# Fitting a minibinder to the STAT5A SH2 domain

The target is the SH2 domain of human signal transducer and activator of transcription 5A (STAT5A). The site spans its N-terminal segment, a glycine-containing loop between strands, and neighbouring helices with exposed aromatic side chains.

Target sequence: WNDGAILGFVNKQQAHDLLINKPDGTFLLRFSDSEIGGITIAWKFDSPERNLWNLKPFTTRDFSIRSLADRLGDLSYLIYVFPDRPKDEVFSKYYTPV

Starting binder, 80 residues with three helices: SSFKYYRRRQLRLFRRFFKNNPRLVKRAIRLTKLYIKVYKREIRKGKLPKKSLEFLKFLLRNVKYALIYLKIYYKKIKNQ

The predicted pose of the binder on its target:
Amino acid sequence: WNDGAILGFVNKQQAHDLLINKPDGTFLLRFSDSEIGGITIAWKFDSPERNLWNLKPFTTRDFSIRSLADRLGDLSYLIYVFPDRPKDEVFSKYYTPV
Amino acid sequence: SSFKYYRRRQLRLFRRFFKNNPRLVKRAIRLTKLYIKVYKREIRKGKLPKKSLEFLKFLLRNVKYALIYLKIYYKKIKNQ
């Protein structure tokens, strides 16, 4: 409950407002707009074209193939879980051992 | 205590997001309850790889705490 990474009910605009002033690589998990049980990764990265990004939703069907934690671990541009915790501090215990 | 700290932080976020509108909070409660139901069902099926199951239990715990705080916030604002 105190890991802070999952806001759940936060919509796309609210995620933008939370992340816009955070360092690049800051991300959060929110409820998907398209499917109950789905999780969307929203993340901040300043580029010439844009600074807020949303990754393809992670659905309950995806759980059987690969954990969301492993996906987060593989994405090296995700660095801090909102508001400021290192990604691996929160999620590494859920990574699949090699 | 750590419970009071997290409650205070969550209440600040809720005021920002819901602007004391009880209808918006009620919808969020409903959605959160649906997520709990779906995640409990996936856990009960028992077909997940070990790390996927552990992570889903982590998600479920976080969603359950979110529901608790949403209900506390709803009670505060509907009585104003």
């Amino acid at each position: 409950w105190n890991d802070g990474a999952i806001l759940g009910f936060v919509n796309k605009q609210q995620a933008h407002d939370l992340l816009i002033n955070k360092p690049d690589g800051t991300f959060l998990l929110r409820f998907s707009d398209s499917e109950i049980g789905g999780i969307t990764i929203a993340w901040k990265f300043d580029s010439p074209e844009r600074n807020l990004w949303n990754l393809k939703p992670f659905t309950t069907r995806d759980f059987s193939i690969r954990s969301l934690a492993d996906r987060l671990g593989d994405l090296s541009y995700l660095i801090y879980v909102f508001p400021d915790r290192p990604k691996d501090e929160v999620f590494s215990k859920y990574y699949t051992p090699v | 205590s750590s419970f009071k700290y997290y409650r205070r932080r969550q209440l600040r976020l809720f005021r920002r997001f819901f602007k004391n509108n009880p209808r918006l909070v009620k919808r969020a409660i409903r959605l959160t309850k649906l997520y709990i139901k779906v995640y409990k069902r996936e856990i009960r099926k028992g077909k997940l790889p070990k790390k996927s199951l552990e992570f889903l239990k982590f998600l479920l715990r976080n969603v359950k705490y979110a529901l608790i705080y949403l209900k506390i916030y709803y009670k505060k604002i509907k009585n104003q």

All structures and effects on binding described here are computed, not measured. Each candidate is made from the incumbent, the best design so far, and compared with it. Mutations always refer to the binder.

## The N-terminal segment and the glycine loop

Is binding increased, decreased or unchanged by R7K/R9L/K76E?

Predicted binding is increased, and this candidate becomes the incumbent. On helix 1, R9 only grazes target P83, whereas leucine packs against it, plausibly a better match for the nonpolar ring. Binder positions 7 and 76 make no lasting contact before or after, though no mutation can be credited alone.

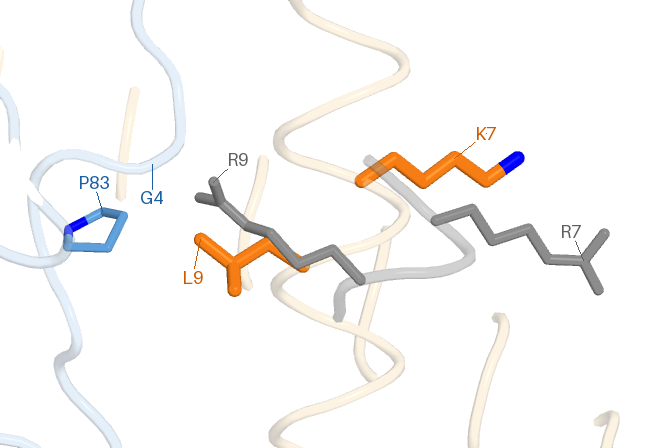
R9L and R7K near target G4 and P83, with old side chains gray, new ones orange and target residues blue. Throughout, dashed lines are the polar contacts of just the one model drawn; a bond that most other predictions lack is treated as absent in the text.

What does F3N/L56W/Y65H do to complex formation?

It is probably disfavoured in the model, so the incumbent stays. Binder N3 gains contact with target W1, and W56 reaches target T60 as well as F63. On helix 3, H65 keeps tyrosine's contact with target D3 and adds hydrogen bonds to W1 and D3. Packing lost elsewhere may offset these gains.

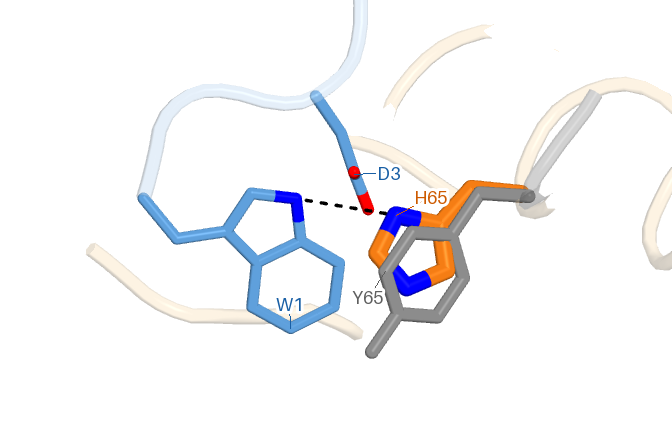
Y65H beside target W1 and D3.

Would Y6M/Y35F/E54A help or hurt the interaction?

It is predicted to hurt greatly. On helix 2, Y35 hydrogen-bonds to the target backbone at S32, E35, G37 and G38. Phenylalanine keeps most of the packing but, lacking the hydroxyl, loses these bonds, a likely cost. Binder M6 also gives up a hydrogen bond to target R85, while A54 still meets target Y94.

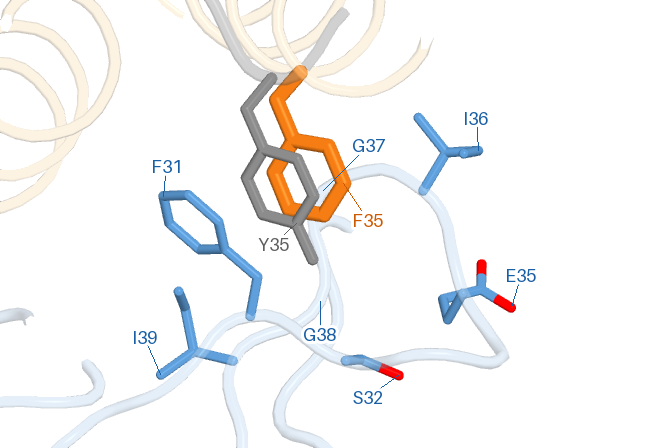
Y35F among target F31, S32 and E35 through I39.

Does Y6M/Q10Y/L31R strengthen or weaken the complex?

It slightly strengthens the modelled complex, and all three mutations carry forward. Where binder Q10 only brushes the target, tyrosine lies against L7 and F9 and hydrogen-bonds to the I6 backbone. Binder R31 keeps leucine's contact with target F31, adding a bond to the S32 backbone. Binder M6 trades target G4 and R85 for N2.

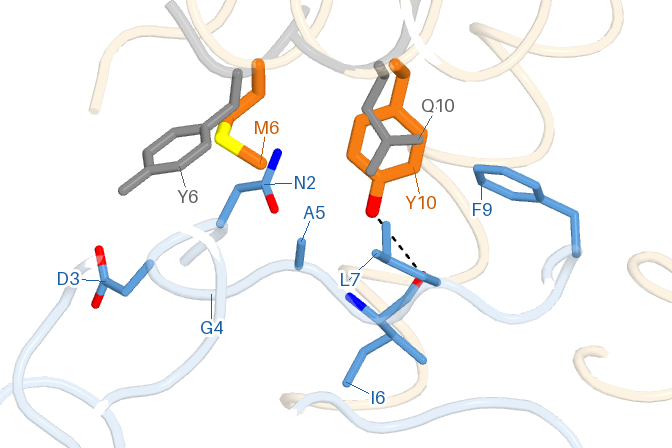
Y6M and Q10Y along target N2 through L7 and F9.

Does L59V increase binding, decrease it or leave it unchanged?

Computed binding decreases. On helix 3, leucine touches target I6 and F63, while valine touches I6 and I39. The shorter side chain apparently cannot span the same space, and valine is also less suited to a helix.

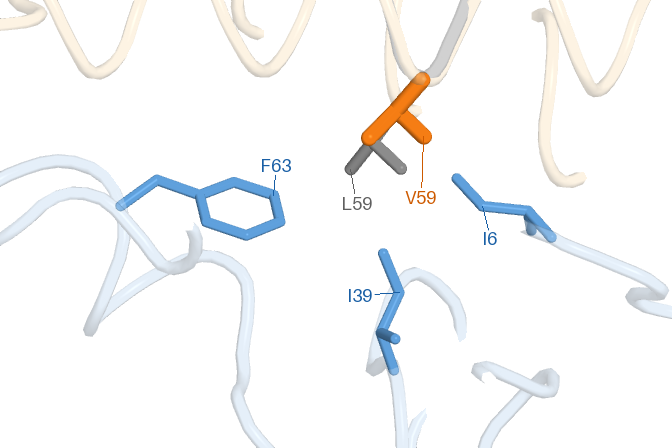
L59V with target I6, I39 and F63.

How does Y35H affect complex formation?

It is predicted to leave it about the same, so tyrosine stays. Histidine still rests on target F31, I36 and G37, and a hydrogen bond to the G37 backbone replaces those to S32, E35 and G38. A smaller ring seems sufficient if it can still bond to this loop.

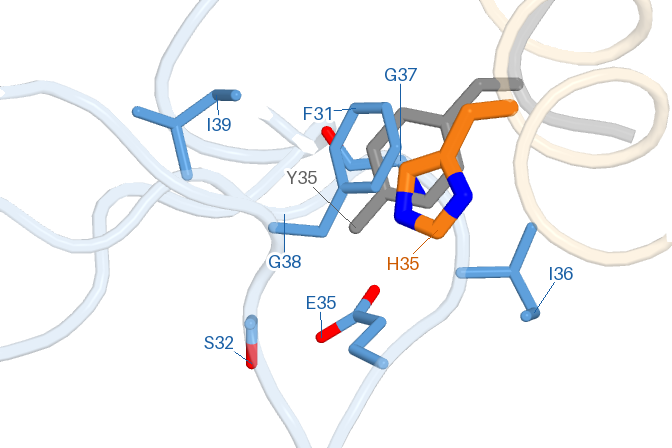
Y35H beside target F31, I36 and G37.

## The helical patch and its neighbouring loops

Would L13M/F17N/P49Y/K51F help or hurt?

It hurts the predicted interaction badly. On helix 1, M13 extends to target V10, but N17 exchanges phenylalanine's packing on target F9, V10 and L18 for hydrogen bonds. Binder Y49 shifts from target S64 toward I65 through S67, and F51 loses lysine's bond to the target K93 backbone and its contact with Y94 and Y95. Either patch could account for the decline.

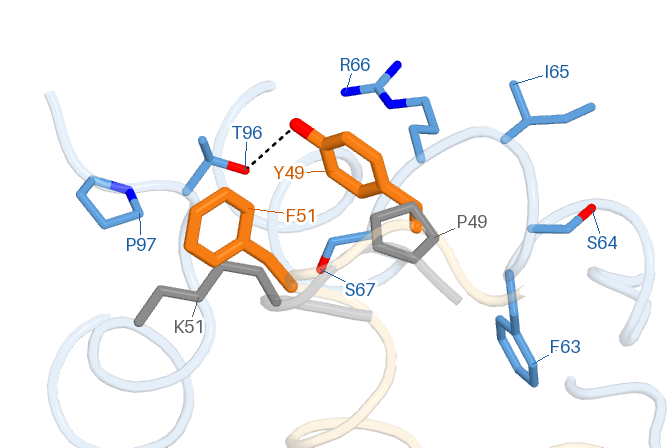
K51F and P49Y near target F63 through S67, T96 and P97.

Does Y35H/L48F/N62E/A66I strengthen or weaken the complex?

It is predicted to strengthen it, making this the incumbent. Binder N62 simply touches target I6, whereas the longer glutamate also hydrogen-bonds to the backbone of D3, G4 and A5, despite D3's like charge. Binder I66 reaches target I6 and L7, which alanine does not. Binder F48 keeps leucine's partners and Y35H alone is neutral, so the helix 3 mutations are the likelier contributors.

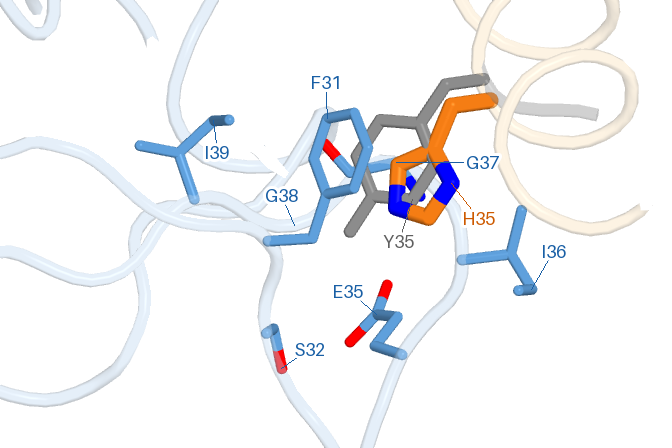
Y35H against target F31 and the loop around G37.

Is binding raised, lowered or unchanged by T32S/H35Y/S52A?

Predicted binding is essentially unchanged, and the incumbent stays. Binder Y35 restores its wider bonding to the glycine loop, while A52 loses serine's bonds to the backbone of target F63 and S67. Binder S32, like threonine, only skims target F31. These effects may be small or may cancel.

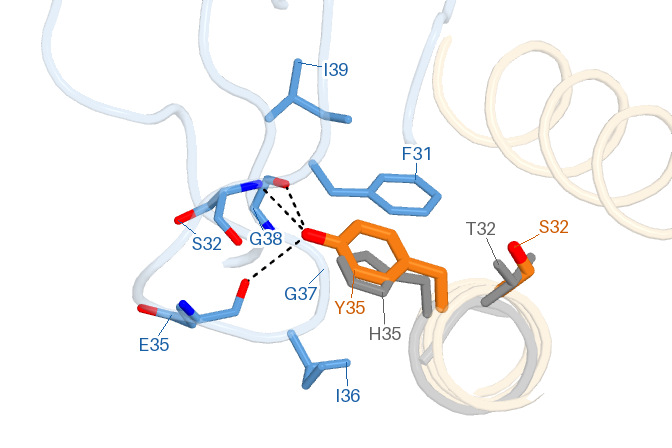
H35Y and T32S near target F31, S32 and E35 through I39.

What happens to complex formation with S2V/R31I/Y65M?

It is predicted to be strongly disfavoured. Binder V2 stays on target W1, but M65 loses tyrosine's packing and backbone hydrogen bond there. Binder I31 meets target F9, leaving arginine's light contact with S32 and I36. The salt bridge from binder R61 to target D3 also disappears, so several causes are possible.

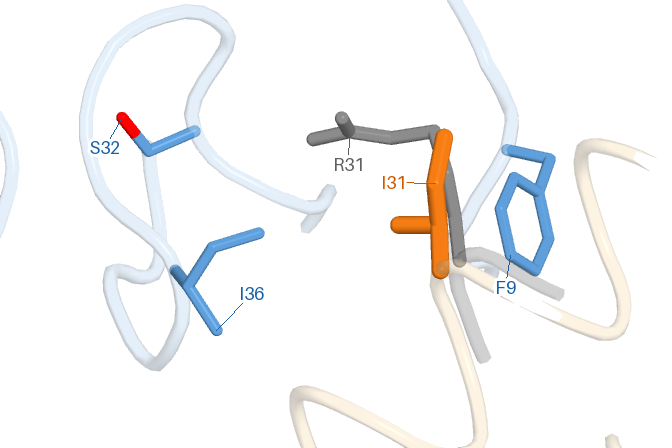
R31I with target F9, S32 and I36.

Would P49I/R61V/Y65Q help or hurt the interaction?

It hurts substantially in the model. Binder V61 touches target W1 but cannot replace arginine's salt bridge to D3. Binder Q65 keeps contact with target W1 without tyrosine's hydrogen bond, and I49 sits more loosely on target S64 than proline does. A poorer grip on the target's N-terminus is a reasonable explanation.

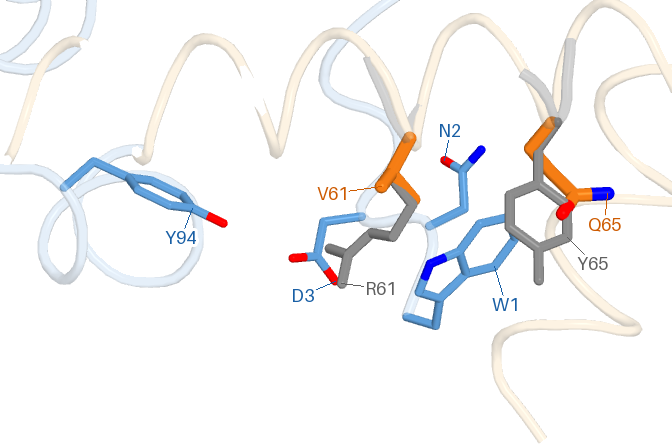
Y65Q and R61V near target W1, N2, D3 and Y94.

Does H35Y/F48L/L59I strengthen or weaken the complex?

It does neither, by prediction, and is not kept. Binder Y35 bonds more widely to the glycine loop, and L48 retains target F63 and S64. Binder I59 loses target I6 and scarcely reaches I39, a loosening that seems tolerable in this combination.

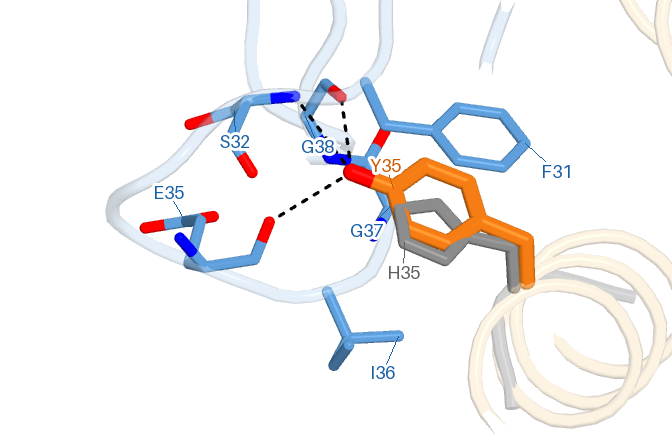
H35Y beside target F31, S32 and E35 through G38.

## The surface around target F9 and F31

Is binding increased, decreased or unchanged by M6Y/T32S/H35Y?

Computed binding is about unchanged, so the incumbent stays. Replacing the loosely placed methionine, binder Y6 packs against target D3 and G4 and bonds to the D3 backbone. Binder Y35 regains its loop bonds, and S32 still grazes target F31. Extra hydrogen bonds need not improve a design.

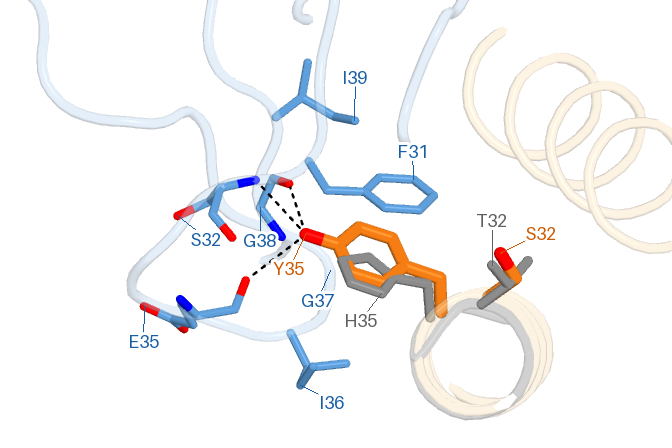
H35Y and T32S with target F31 and the loop around G37.

How does Y10F/H35L/Y39H/E42I affect complex formation?

The model strongly disfavours it. Binder F10 loses the hydrogen bond to the target I6 backbone, while L35 and H39 both lose bonds to the target G37 backbone. Binder I42 keeps glutamate's contact with target T60. The remaining packing probably cannot compensate for leaving those backbone groups without their partners.

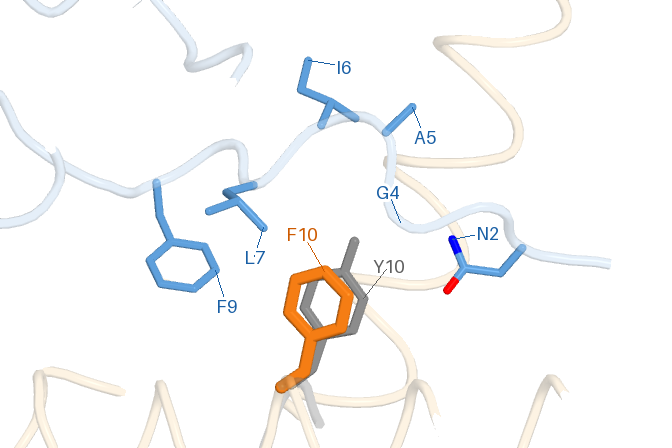
Y10F near target G4, I6, L7 and F9.

Would T32W help or hurt?

It is expected to hurt severely. On helix 2, threonine only brushes target F31, while tryptophan presses against G8, F9 and F31. Meanwhile, binder H35 and V38 lose their packing on target G37, suggesting that the bulky ring displaces the helix from the glycine loop.

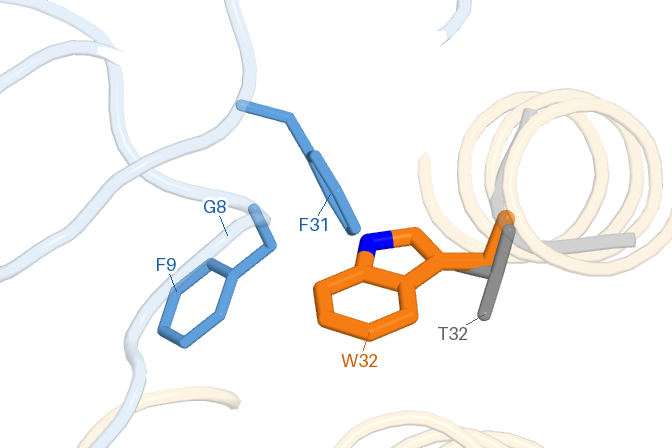
T32W among target G8, F9 and F31.

## The rim near target N2

Does M6H strengthen or weaken the complex?

Neither, in the model, so methionine stays. Histidine turns glancing contacts with target N2, D3 and G4 into firmer packing and bonds to the D3 backbone. Binder R61 loses its salt bridge to target D3, which may cancel the gain.

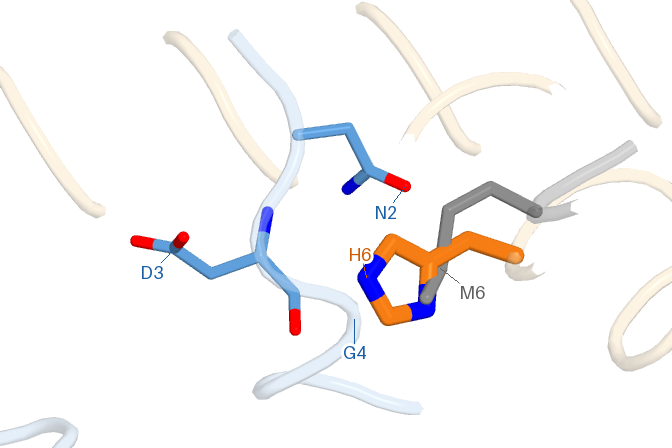
M6H beside target N2, D3 and G4.

Does A28Y/V38I/Y65E raise binding, lower it or leave it unchanged?

Predicted binding falls sharply. Binder Y28 gains contact with target F9, but I38 fits more loosely than valine against target I36 and G37. Binder E65 bonds to target N2 while losing W1. Both the added bulk on helix 2 and the missing ring on helix 3 could contribute.

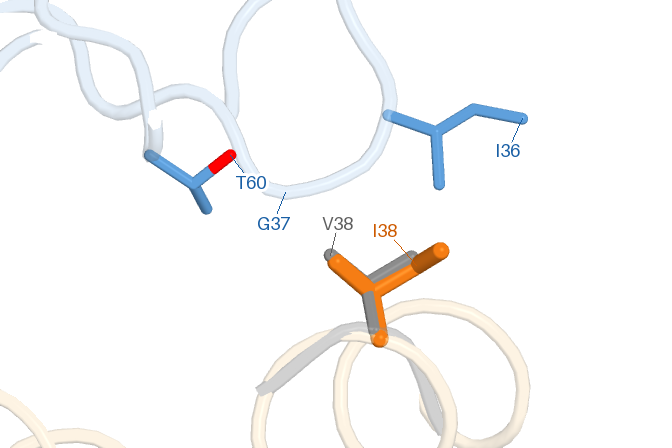
V38I with target I36, G37 and T60.

What does Y69S do to complex formation?

Complex formation is predicted to be favoured, and serine is kept. On helix 3, tyrosine hydrogen-bonds to target N2, whereas serine makes no lasting contact. That loss does not itself explain the gain. Binder K7 now packs against target N2 and G4 and bonds to the N2 backbone, so removing the ring may allow a better arrangement.

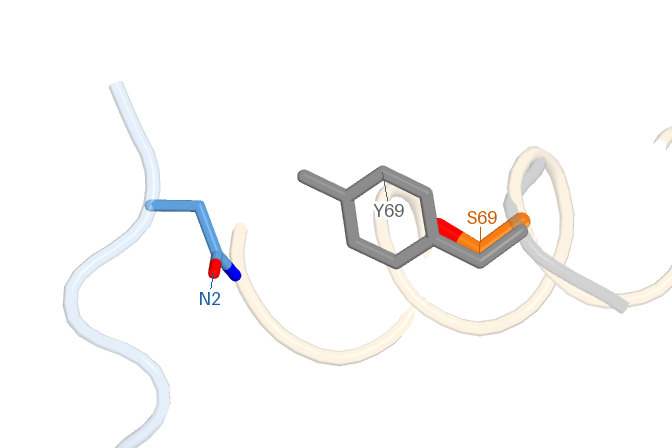
Y69S near target N2.

Would Y10S help or hurt the interaction?

It is predicted to hurt, so tyrosine stays. Serine hydrogen-bonds to target D3 but gives up the ring's packing on G4, L7 and F9 and its bond to the I6 backbone. Binder K7 also leaves target N2 and G4. This position seems to need tyrosine's reach and surface, beyond a hydroxyl alone.

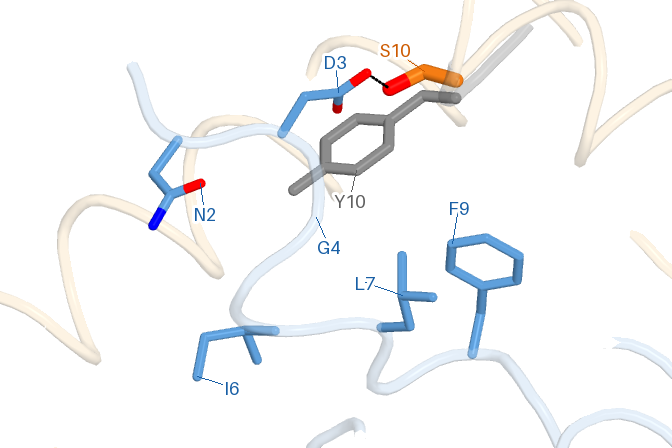
Y10S along target N2, D3, G4, I6, L7 and F9.

## The whole interface

The best design is the Y69S candidate, predicted to bind far better than the starting binder. It carries Y6M/R7K/R9L/Q10Y/L31R/Y35H/L48F/N62E/A66I/Y69S/K76E.

Final sequence: SSFKYMKRLYLRLFRRFFKNNPRLVKRAIRRTKLHIKVYKREIRKGKFPKKSLEFLKFLLREVKYILISLKIYYKEIKNQ

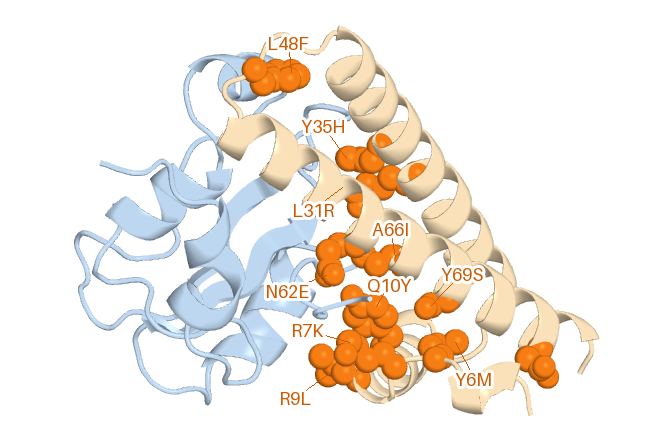
The final complex, with the target pale blue, the binder pale orange and side chains that differ from the start as orange spheres.

The predictions favour a binder that combines nonpolar packing with hydrogen bonds to exposed target backbone. Along the target's N-terminal segment, that means tyrosine at binder position 10 and, on evidence from combined mutations, glutamate at 62 and isoleucine at 66. At the glycine loop, they favour a hydrogen-bonding ring at binder position 35, either histidine or tyrosine, alongside V38, Y39 and a small residue at 32.

Binder L13, F14 and F17 cover the target patch around F9 and L18. Binder F48 and L56 cover target F63, while K51, F55 and F58 gather around target Y94, though none of these is varied alone. Binder position 6 accepts several side chains, and 69 does better with serine than tyrosine.

The predictions argue against tryptophan at binder position 32, serine at 10 and valine at 59. Less directly, they discourage removing hydrogen bonding at 35 or replacing binder F17, K51, R61 or Y65, changes seen only together with other mutations.